The target is the ribonuclease VapC from Arcanobacterium.

Target sequence: MKYLLDTNVISALRRPEKNQSVFDWAKNIPPEDTYICSLTAAEIGRGIKAIAAKDELQARVLTQWFEGQVLPAFSGRILSFDLDAALIFRNFEVPAKAPIDDAYIAAIAQAHGLTVVSRNTKHFLPLGIDVVSP

Starting minibinder sequence: MSKKKRQFIYQFFLVNGRDDEESVKFFRKKVKEEGISKSDVKEVLDENPYLKEQNQEFLKKFFQ

A model of the two together, with the target as the first chain:
């Protein structure tokens, strides 16, 4: 089974002592069966930029983590929002039934036959896609 | 070394971006729970030079 990790799951793995269920789930999954999407990269990058205004040293640490470790680790497994995903996304009833950002992730996952991994599965269930909690 | 232990070590260092005492203490606890030795950790990292380089400060503390 192959998985699309949402942004919250990737961020949680940086602090495994605070997120042990996520780490315990991830340690049993072959790395080649895990994916992220380009929207996760954008979301994390925007979050780091917001942190930089308050804590430049932490933003630099997070940038090194994401760009120096996470992005290389998922090389070849970072998925874009393309036309196939867009034709799925257009059928989602958003924002009425789910957050629109989660619907973008769900559309990419469904276009590639992936199961979404999220700590907020209630955000994905109304979209009728495969989702699991770590 | 089993495939499960190899995956555990690889997955931790793949996304690890920290070298503080809390992170090192957490990993020590987890490797003990999984029956993973320091030589197992060294073996995986020797096989993966990129991960070894990216976690250099963590590993200095872990192998002390």
């Amino acid at each position: 089974m192959k998985y699309l990790l949402d942004t919250n799951v990737i961020s949680a793995l940086r602090r495994p002592e605070k997120n042990q269920s996520v780490f315990d789930w991830a340690k049993n999954i072959p790395p080649e069966d895990t994916y992220i999407c380009s929207l996760t990269a954008a979301e994390i990058g925007r979050g780091i930029k917001a942190i930089a205004a308050k804590d430049e040293l932490q933003a630099r640490v997070l940038t090194q983590w994401f760009e120096g470790q996470v992005l290389p680790a998922f090389s070849g497994r970072i998925l874009s929002f393309d036309l196939d995903a867009a034709l799925i996304f257009r059928n989602f009833e958003v924002p009425a039934k789910a957050p629109i950002d989660d619907a973008y992730i769900a559309a990419i996952a469904q276009a590639h036959g992936l199961t979404v991994v999220s700590r907020n599965t209630k955000h994905f269930l109304p979209l009728g896609i495969d989702v699991v909690s770590p | 070394m089993s495939k499960k232990k190899r995956q555990f070590i690889y997955q931790f260092f793949l996304v690890n971006g920290r070298d503080d005492e809390e992170s090192v203490k957490f990993f020590r606890k987890k490797v003990k729970e999984e029956g993973i030795s320091k030589s197992d950790v060294k073996e995986v990292l020797d096989e993966n030079p990129y991960l070894k380089e990216q976690n250099q400060e963590f590993l200095k503390k872990f192998f002390q």

Every structure and outcome we discuss is a computational prediction, not a laboratory measurement.

## Design 1: Gln11→Asn

We begin in the binder's first helix, with Gln11→Asn. The starting design has no reliable placement on the target, so we cannot say what Gln11 touches.

The modelled interface improves greatly, and this becomes our reference, the best design so far and the one we mutate next. Asn11 hydrogen-bonds to the backbone of target Ala26, Lys27 and Ile29, and rests against Lys27 and Pro31. Being one carbon shorter probably puts the amide at a suitable distance from that backbone.

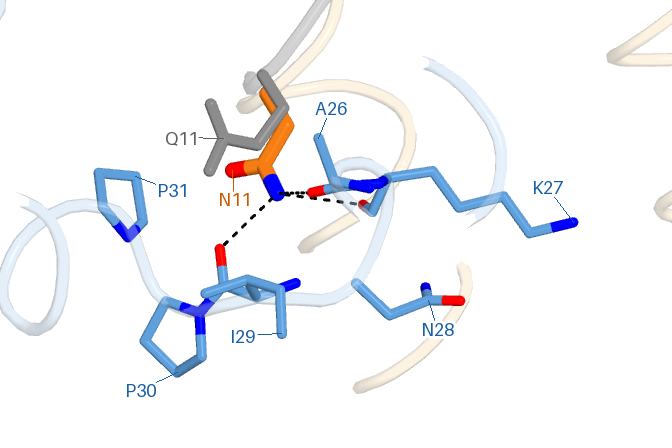
Gln11→Asn, with the old side chain in gray, the new one in orange and target residues Ala26 through Pro31 in blue. The close-ups each come from a single predicted structure, whose polar contacts are dashed; only those that persist from model to model count as bonds in the text.

## Design 2: Gln7→Lys and Tyr50→Glu

Here we combine Gln7→Lys in helix 1 with Tyr50→Glu in helix 4. Gln7 lies against target Asn28 and Ile29, while Tyr50 hydrogen-bonds to the backbone of target Gly68.

This design is expected to be a much weaker binder, so we keep neither mutation. No dependable binding position emerges. Either new charge might be poorly accommodated, but we cannot separate their effects.

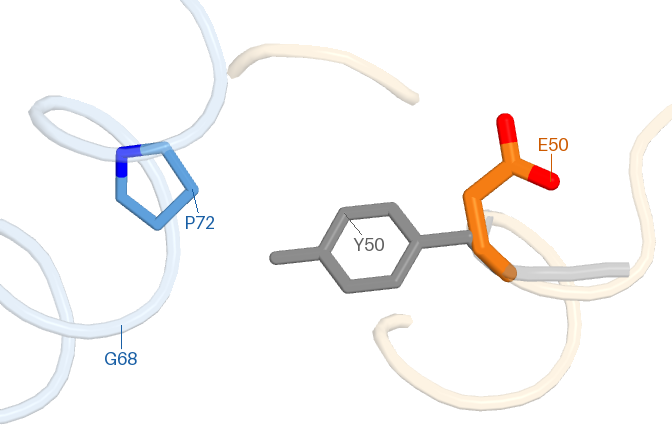
Tyr50→Glu, overlaid on the reference pose, near target Gly68 and Pro72.

## Design 3: Asn11→Met and Leu14→His

Both Asn11→Met and Leu14→His fall in helix 1. Asn11 bonds to the target backbone around Lys27, and Leu14 touches target Pro31 and Ala73.

The modelled interface deteriorates sharply, and the reference stands. Met11 reaches only target Ala26, His14 retains only Ala73, and binder Lys4 and Gln7 lose target Asn28. Giving up hydrogen bonds for so little packing may be the problem, though the more polar histidine could also contribute.

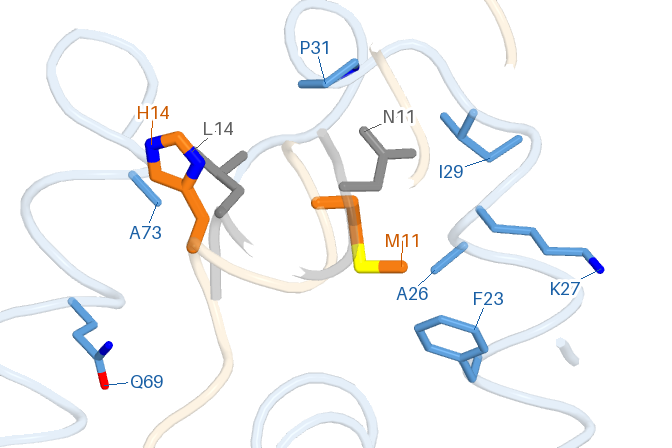
Asn11→Met and Leu14→His, with target residues including Ala26, Lys27, Pro31 and Ala73.

## Design 4: Val15→Tyr

At the end of helix 1, we try Val15→Tyr. The valine's only contact is a backbone hydrogen bond to target Trp65.

The result is expected to be a stronger binder and becomes the reference. Tyr15 preserves that bond and packs against target Leu13 and Phe74, so its ring plausibly fills hydrophobic space beyond valine's reach. Among other shifts, the backbones of binder Phe8 and Leu14 gain hydrogen bonds to target Lys27 and Gln69, respectively.

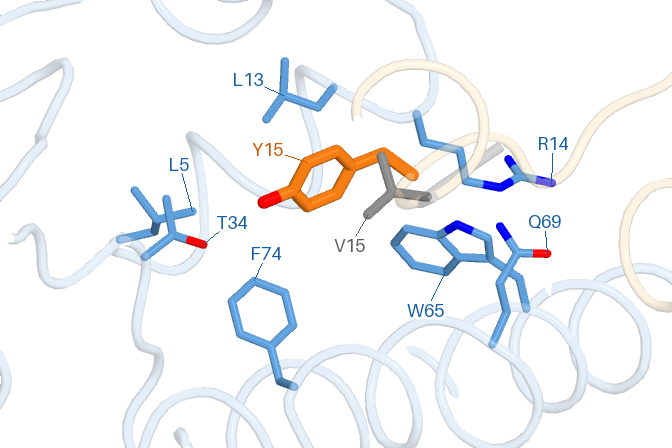
Val15→Tyr among target residues including Leu13, Trp65 and Phe74.

## Design 5: Tyr15→Leu

Tyr15→Leu replaces the ring lying against target Leu13 and Phe74 with an aliphatic side chain.

Predicted binding is about the same, and we stay with tyrosine. Leu15 keeps the backbone bond to target Trp65 and touches Val70 and Phe74. This suggests that hydrophobic reach matters more here than aromaticity.

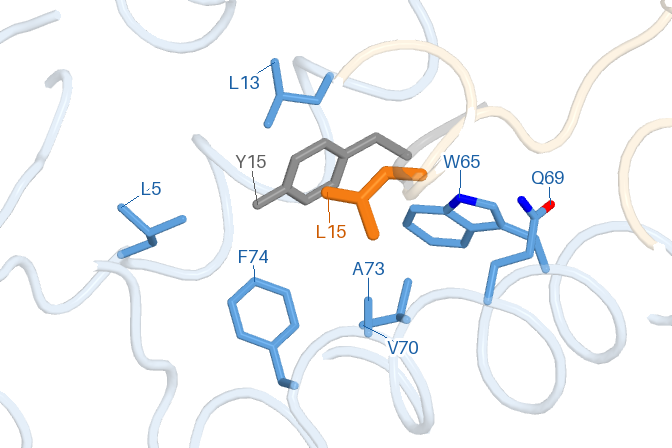
Tyr15→Leu, with target Leu13, Trp65, Val70 and Phe74 nearby.

## Design 6: Tyr10→Trp

Binder Tyr10, also in helix 1, leans on target Pro31. Tyr10→Trp enlarges its ring system.

We get what is expected to be a weaker binder, so Tyr10 stays. Tryptophan still touches only Pro31, while binder Leu14 loses contact with target Phe74. Perhaps the extra bulk disturbs neighbouring packing without adding any of its own.

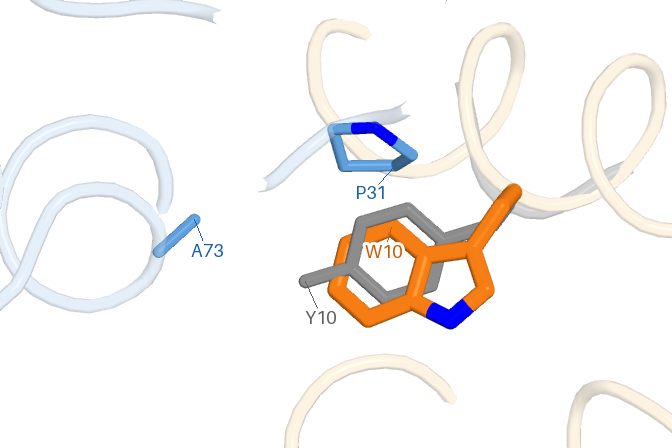
Tyr10→Trp beside target Pro31 and Ala73.

## Design 7: Lys30→Arg

Now we move to helix 2, where Lys30 rests on target Phe23. Lys30→Arg keeps the positive charge but changes its shape.

The modelled interface improves, and we carry arginine forward. Arg30 retains the Phe23 contact and forms a salt bridge with target Asp24. It also sits near the positive target Lys27, but the attraction apparently outweighs that repulsion.

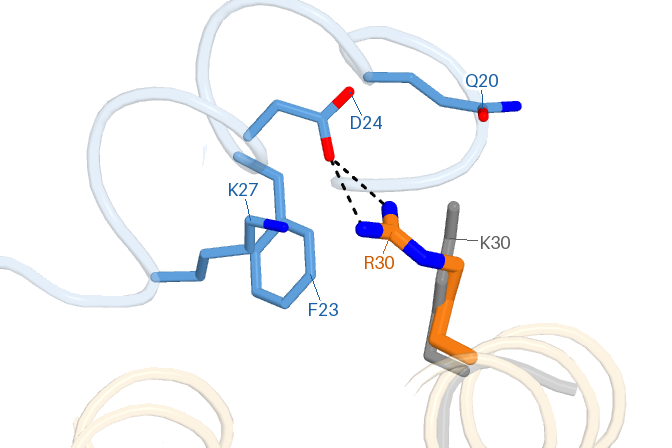
Lys30→Arg with target Gln20, Phe23, Asp24 and Lys27.

## Design 8: Tyr15→Arg

Back in helix 1, Tyr15→Arg substitutes a long, charged side chain for the ring that contacts target Leu13 and Phe74.

A much weaker binder is expected, and the reference is unchanged. The variant cannot be placed with confidence, so we have no new contacts to inspect. A likely cause is the cost of burying a charge among hydrophobic residues.

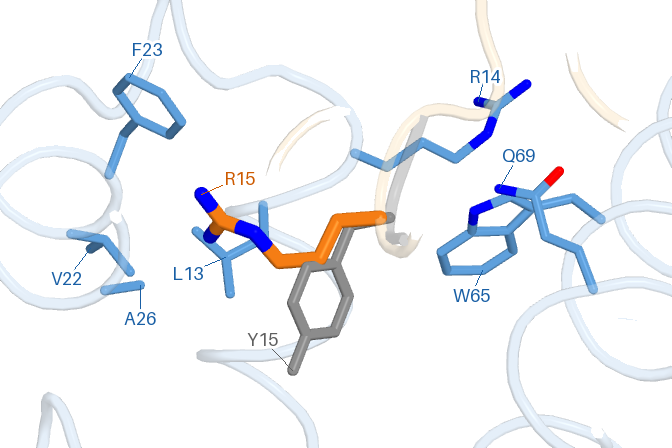
Tyr15→Arg, overlaid on the reference pose, near target Leu13, Arg14, Phe23 and Trp65.

## Design 9: Asn11→Ile and Tyr50→Asn

This design pairs Asn11→Ile with Tyr50→Asn. In the current reference, Asn11 bonds to the backbone of target Ala26, Lys27 and Ile29, and Tyr50 lies against target Ala73.

Together they improve the modelled interface, and both enter the reference. Ile11 nestles against target Phe23, Ala26, Lys27 and Pro31, while Asn50 hydrogen-bonds to the backbone of target Gly68. Notice that binder Gln7 now bonds to the backbone of target Lys27 and Ile29, although it and Lys4 lose target Asn28. Gln7 may be taking over the polar role while isoleucine adds packing, but we cannot credit either mutation alone.

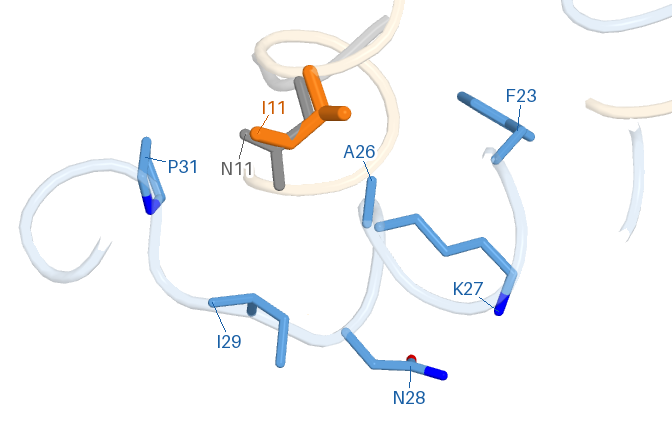
Asn11→Ile among target residues including Phe23, Ala26, Lys27 and Pro31.

## Design 10: Phe26→Asn

Phe26, in helix 2, spans target Pro16, Glu17, Gln20 and Phe23. Phe26→Asn puts a small amide there.

The modelled interface deteriorates severely, and we keep phenylalanine. Asn26 makes no lasting contact with the target, and the binder sits in a different pose. The broad ring probably helps anchor helix 2.

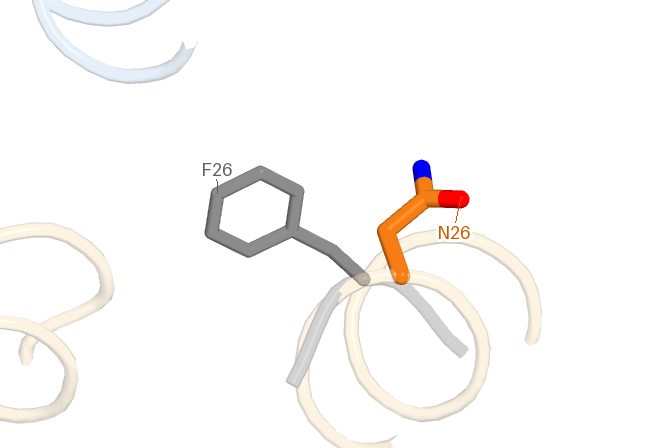
Phe26→Asn, with the reference binder overlaid on the new pose and no target residue close enough to draw.

## Design 11: Phe12→Leu

With Phe12→Leu, we exchange one hydrophobic residue for another in helix 1. Phe12 touches target Pro16 and Phe23.

This variant is expected to be a far weaker binder and is set aside. Leu12 holds on to Phe23 but loses Pro16. It seems that this position needs enough length and flat surface to bridge the two.

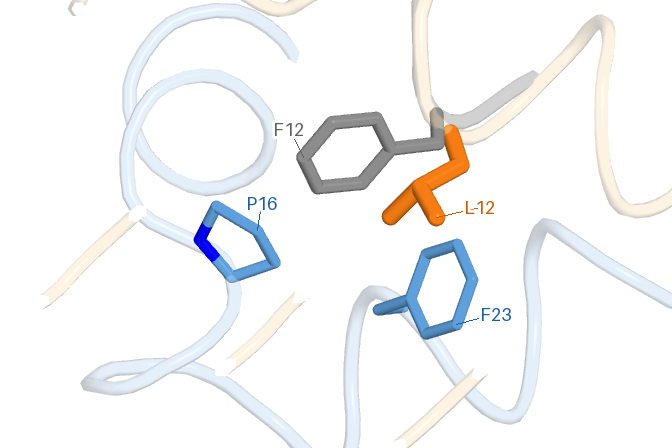
Phe12→Leu beside target Pro16 and Phe23.

## Design 12: Phe26→Tyr

Phe26→Tyr adds a hydroxyl to the ring covering target Pro16, Glu17, Gln20 and Phe23.

The modelled interface is about as good as before, so Phe26 remains. Tyr26 loses Phe23 but keeps the other partners. Set beside the asparagine result, this suggests that the ring supplies the useful surface.

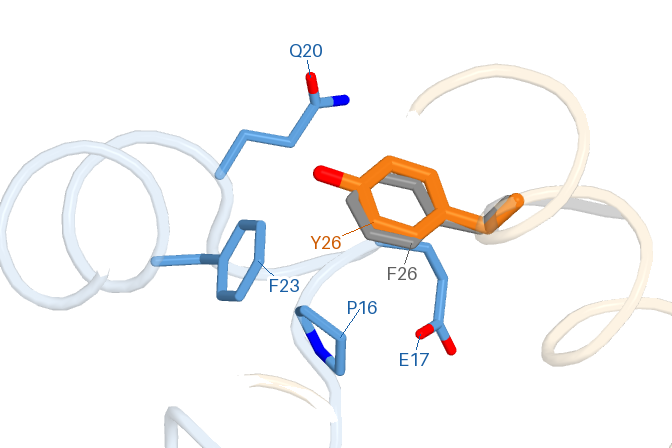
Phe26→Tyr with target Pro16, Glu17, Gln20 and Phe23.

## Design 13: Gln54→Asn

In helix 4, Gln54 hydrogen-bonds to target Gln64 and lies against Gly68 and Gln69. Gln54→Asn shortens it by a carbon.

Expected binding hardly changes, and we retain glutamine. Asn54 still bonds to Gln64 and touches Gln69, and it now bonds to the Gly68 backbone. Either amide appears able to find partners on this polar surface.

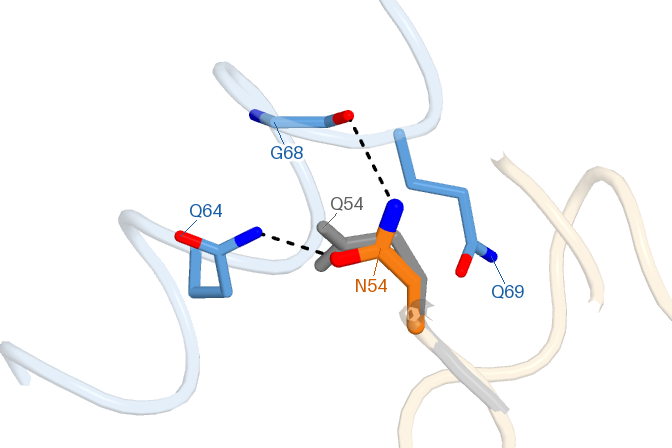
Gln54→Asn near target Gln64, Gly68 and Gln69.

## Design 14: Gln7→Tyr

Gln7→Tyr changes the helix 1 residue that bonds to the backbone of target Lys27 and Ile29 and touches Pro31.

There is a large deterioration in the modelled interface, and Gln7 stays. Tyr7 still meets Pro31 and hydrogen-bonds to target Glu32, but the backbone bonds disappear and the pose changes. The bulky ring probably cannot reproduce the amide's bonding geometry.

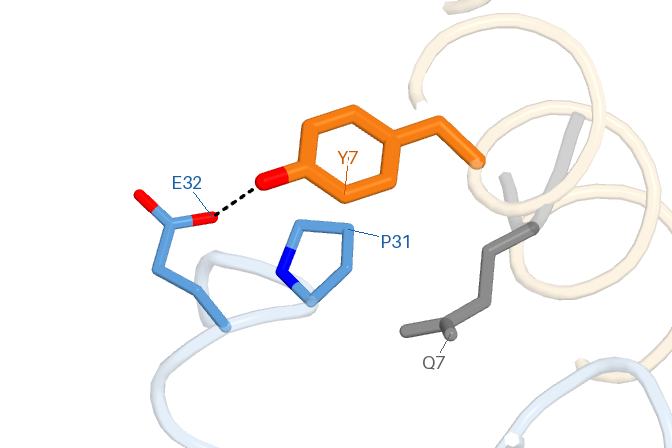
Gln7→Tyr, with the reference binder overlaid on the new pose, near target Pro31 and Glu32.

## Design 15: Tyr15→Glu and Phe26→Arg

Consider Tyr15→Glu together with Phe26→Arg. Tyr15 now contacts target Ile10, Leu13 and Phe74, while Phe26 covers target Pro16, Glu17, Gln20 and Phe23.

The pair is expected to make a much weaker binder, and neither is kept. No reliable docking position is found. Placing charges where rings had packed is a plausible cause, though each mutation's share is unknown.

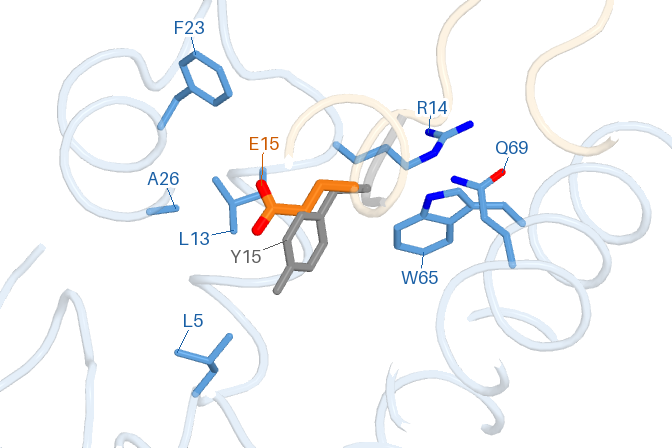
Tyr15→Glu, overlaid on the reference pose, near target Leu13, Arg14, Phe23 and Trp65.

## Design 16: Tyr15→Ile

Tyr15→Ile puts an isomer of leucine where tyrosine meets target Ile10, Leu13 and Phe74.

The modelled interface deteriorates greatly, so tyrosine stays. Ile15 keeps Leu13 and the backbone bond to target Trp65, but misses Ile10 and Phe74. Binder Gln7 and Ile11 also lose target Pro31, and binder Arg18 bonds to the backbone of target Arg14, bringing like charges together. Isoleucine, like valine, branches next to the backbone, which may keep it from reaching Phe74 as leucine and tyrosine do.

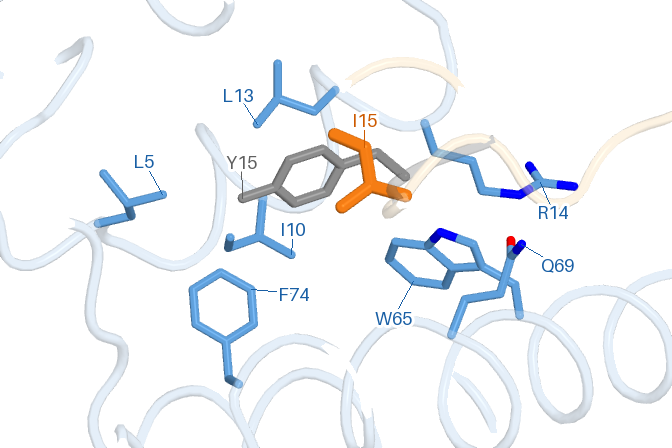
Tyr15→Ile among target residues including Ile10, Leu13, Trp65 and Phe74.

## What the predictions favor

The best design overall is Design 9, which differs from the start by Gln11→Ile, Val15→Tyr, Lys30→Arg and Tyr50→Asn. It has a confidently modelled interface and is expected to be a much stronger binder than the starting sequence.

Final sequence: MSKKKRQFIYIFFLYNGRDDEESVKFFRKRVKEEGISKSDVKEVLDENPNLKEQNQEFLKKFFQ

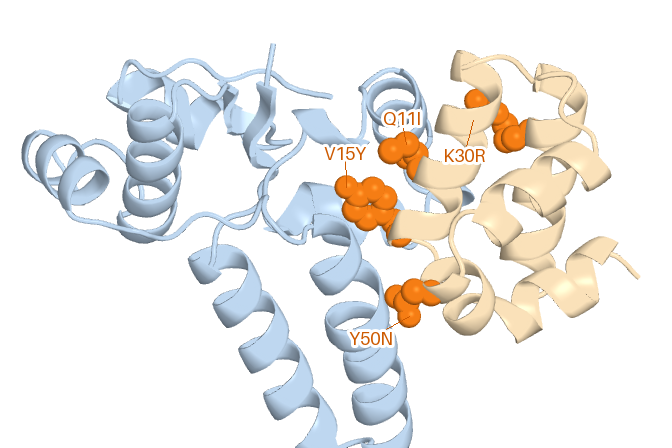
The whole final complex, with the target in pale blue, the binder in pale orange and side chains that differ from the start as orange spheres.

So what does VapC want from a binder? The predictions favor well-fitted hydrophobic side chains at the centre of the interface. At binder position 15, that means tyrosine or leucine reaching target Phe74. Around target Pro16 and Phe23, it means phenylalanine at binder position 12 and phenylalanine or tyrosine at 26. Position 11 appears to suit a compact residue: asparagine for hydrogen bonding, or isoleucine for packing, the latter tested only alongside Asn50.

Around that centre, the predictions favor polar partners: binder Gln7 for the target backbone at Lys27 and Ile29, Arg30 for target Asp24, and either amide at 54 for target Gln64. They argue against charge or branching next to the backbone at binder position 15, smaller nonaromatic residues at 12 and 26, tyrosine at 7 and tryptophan at 10.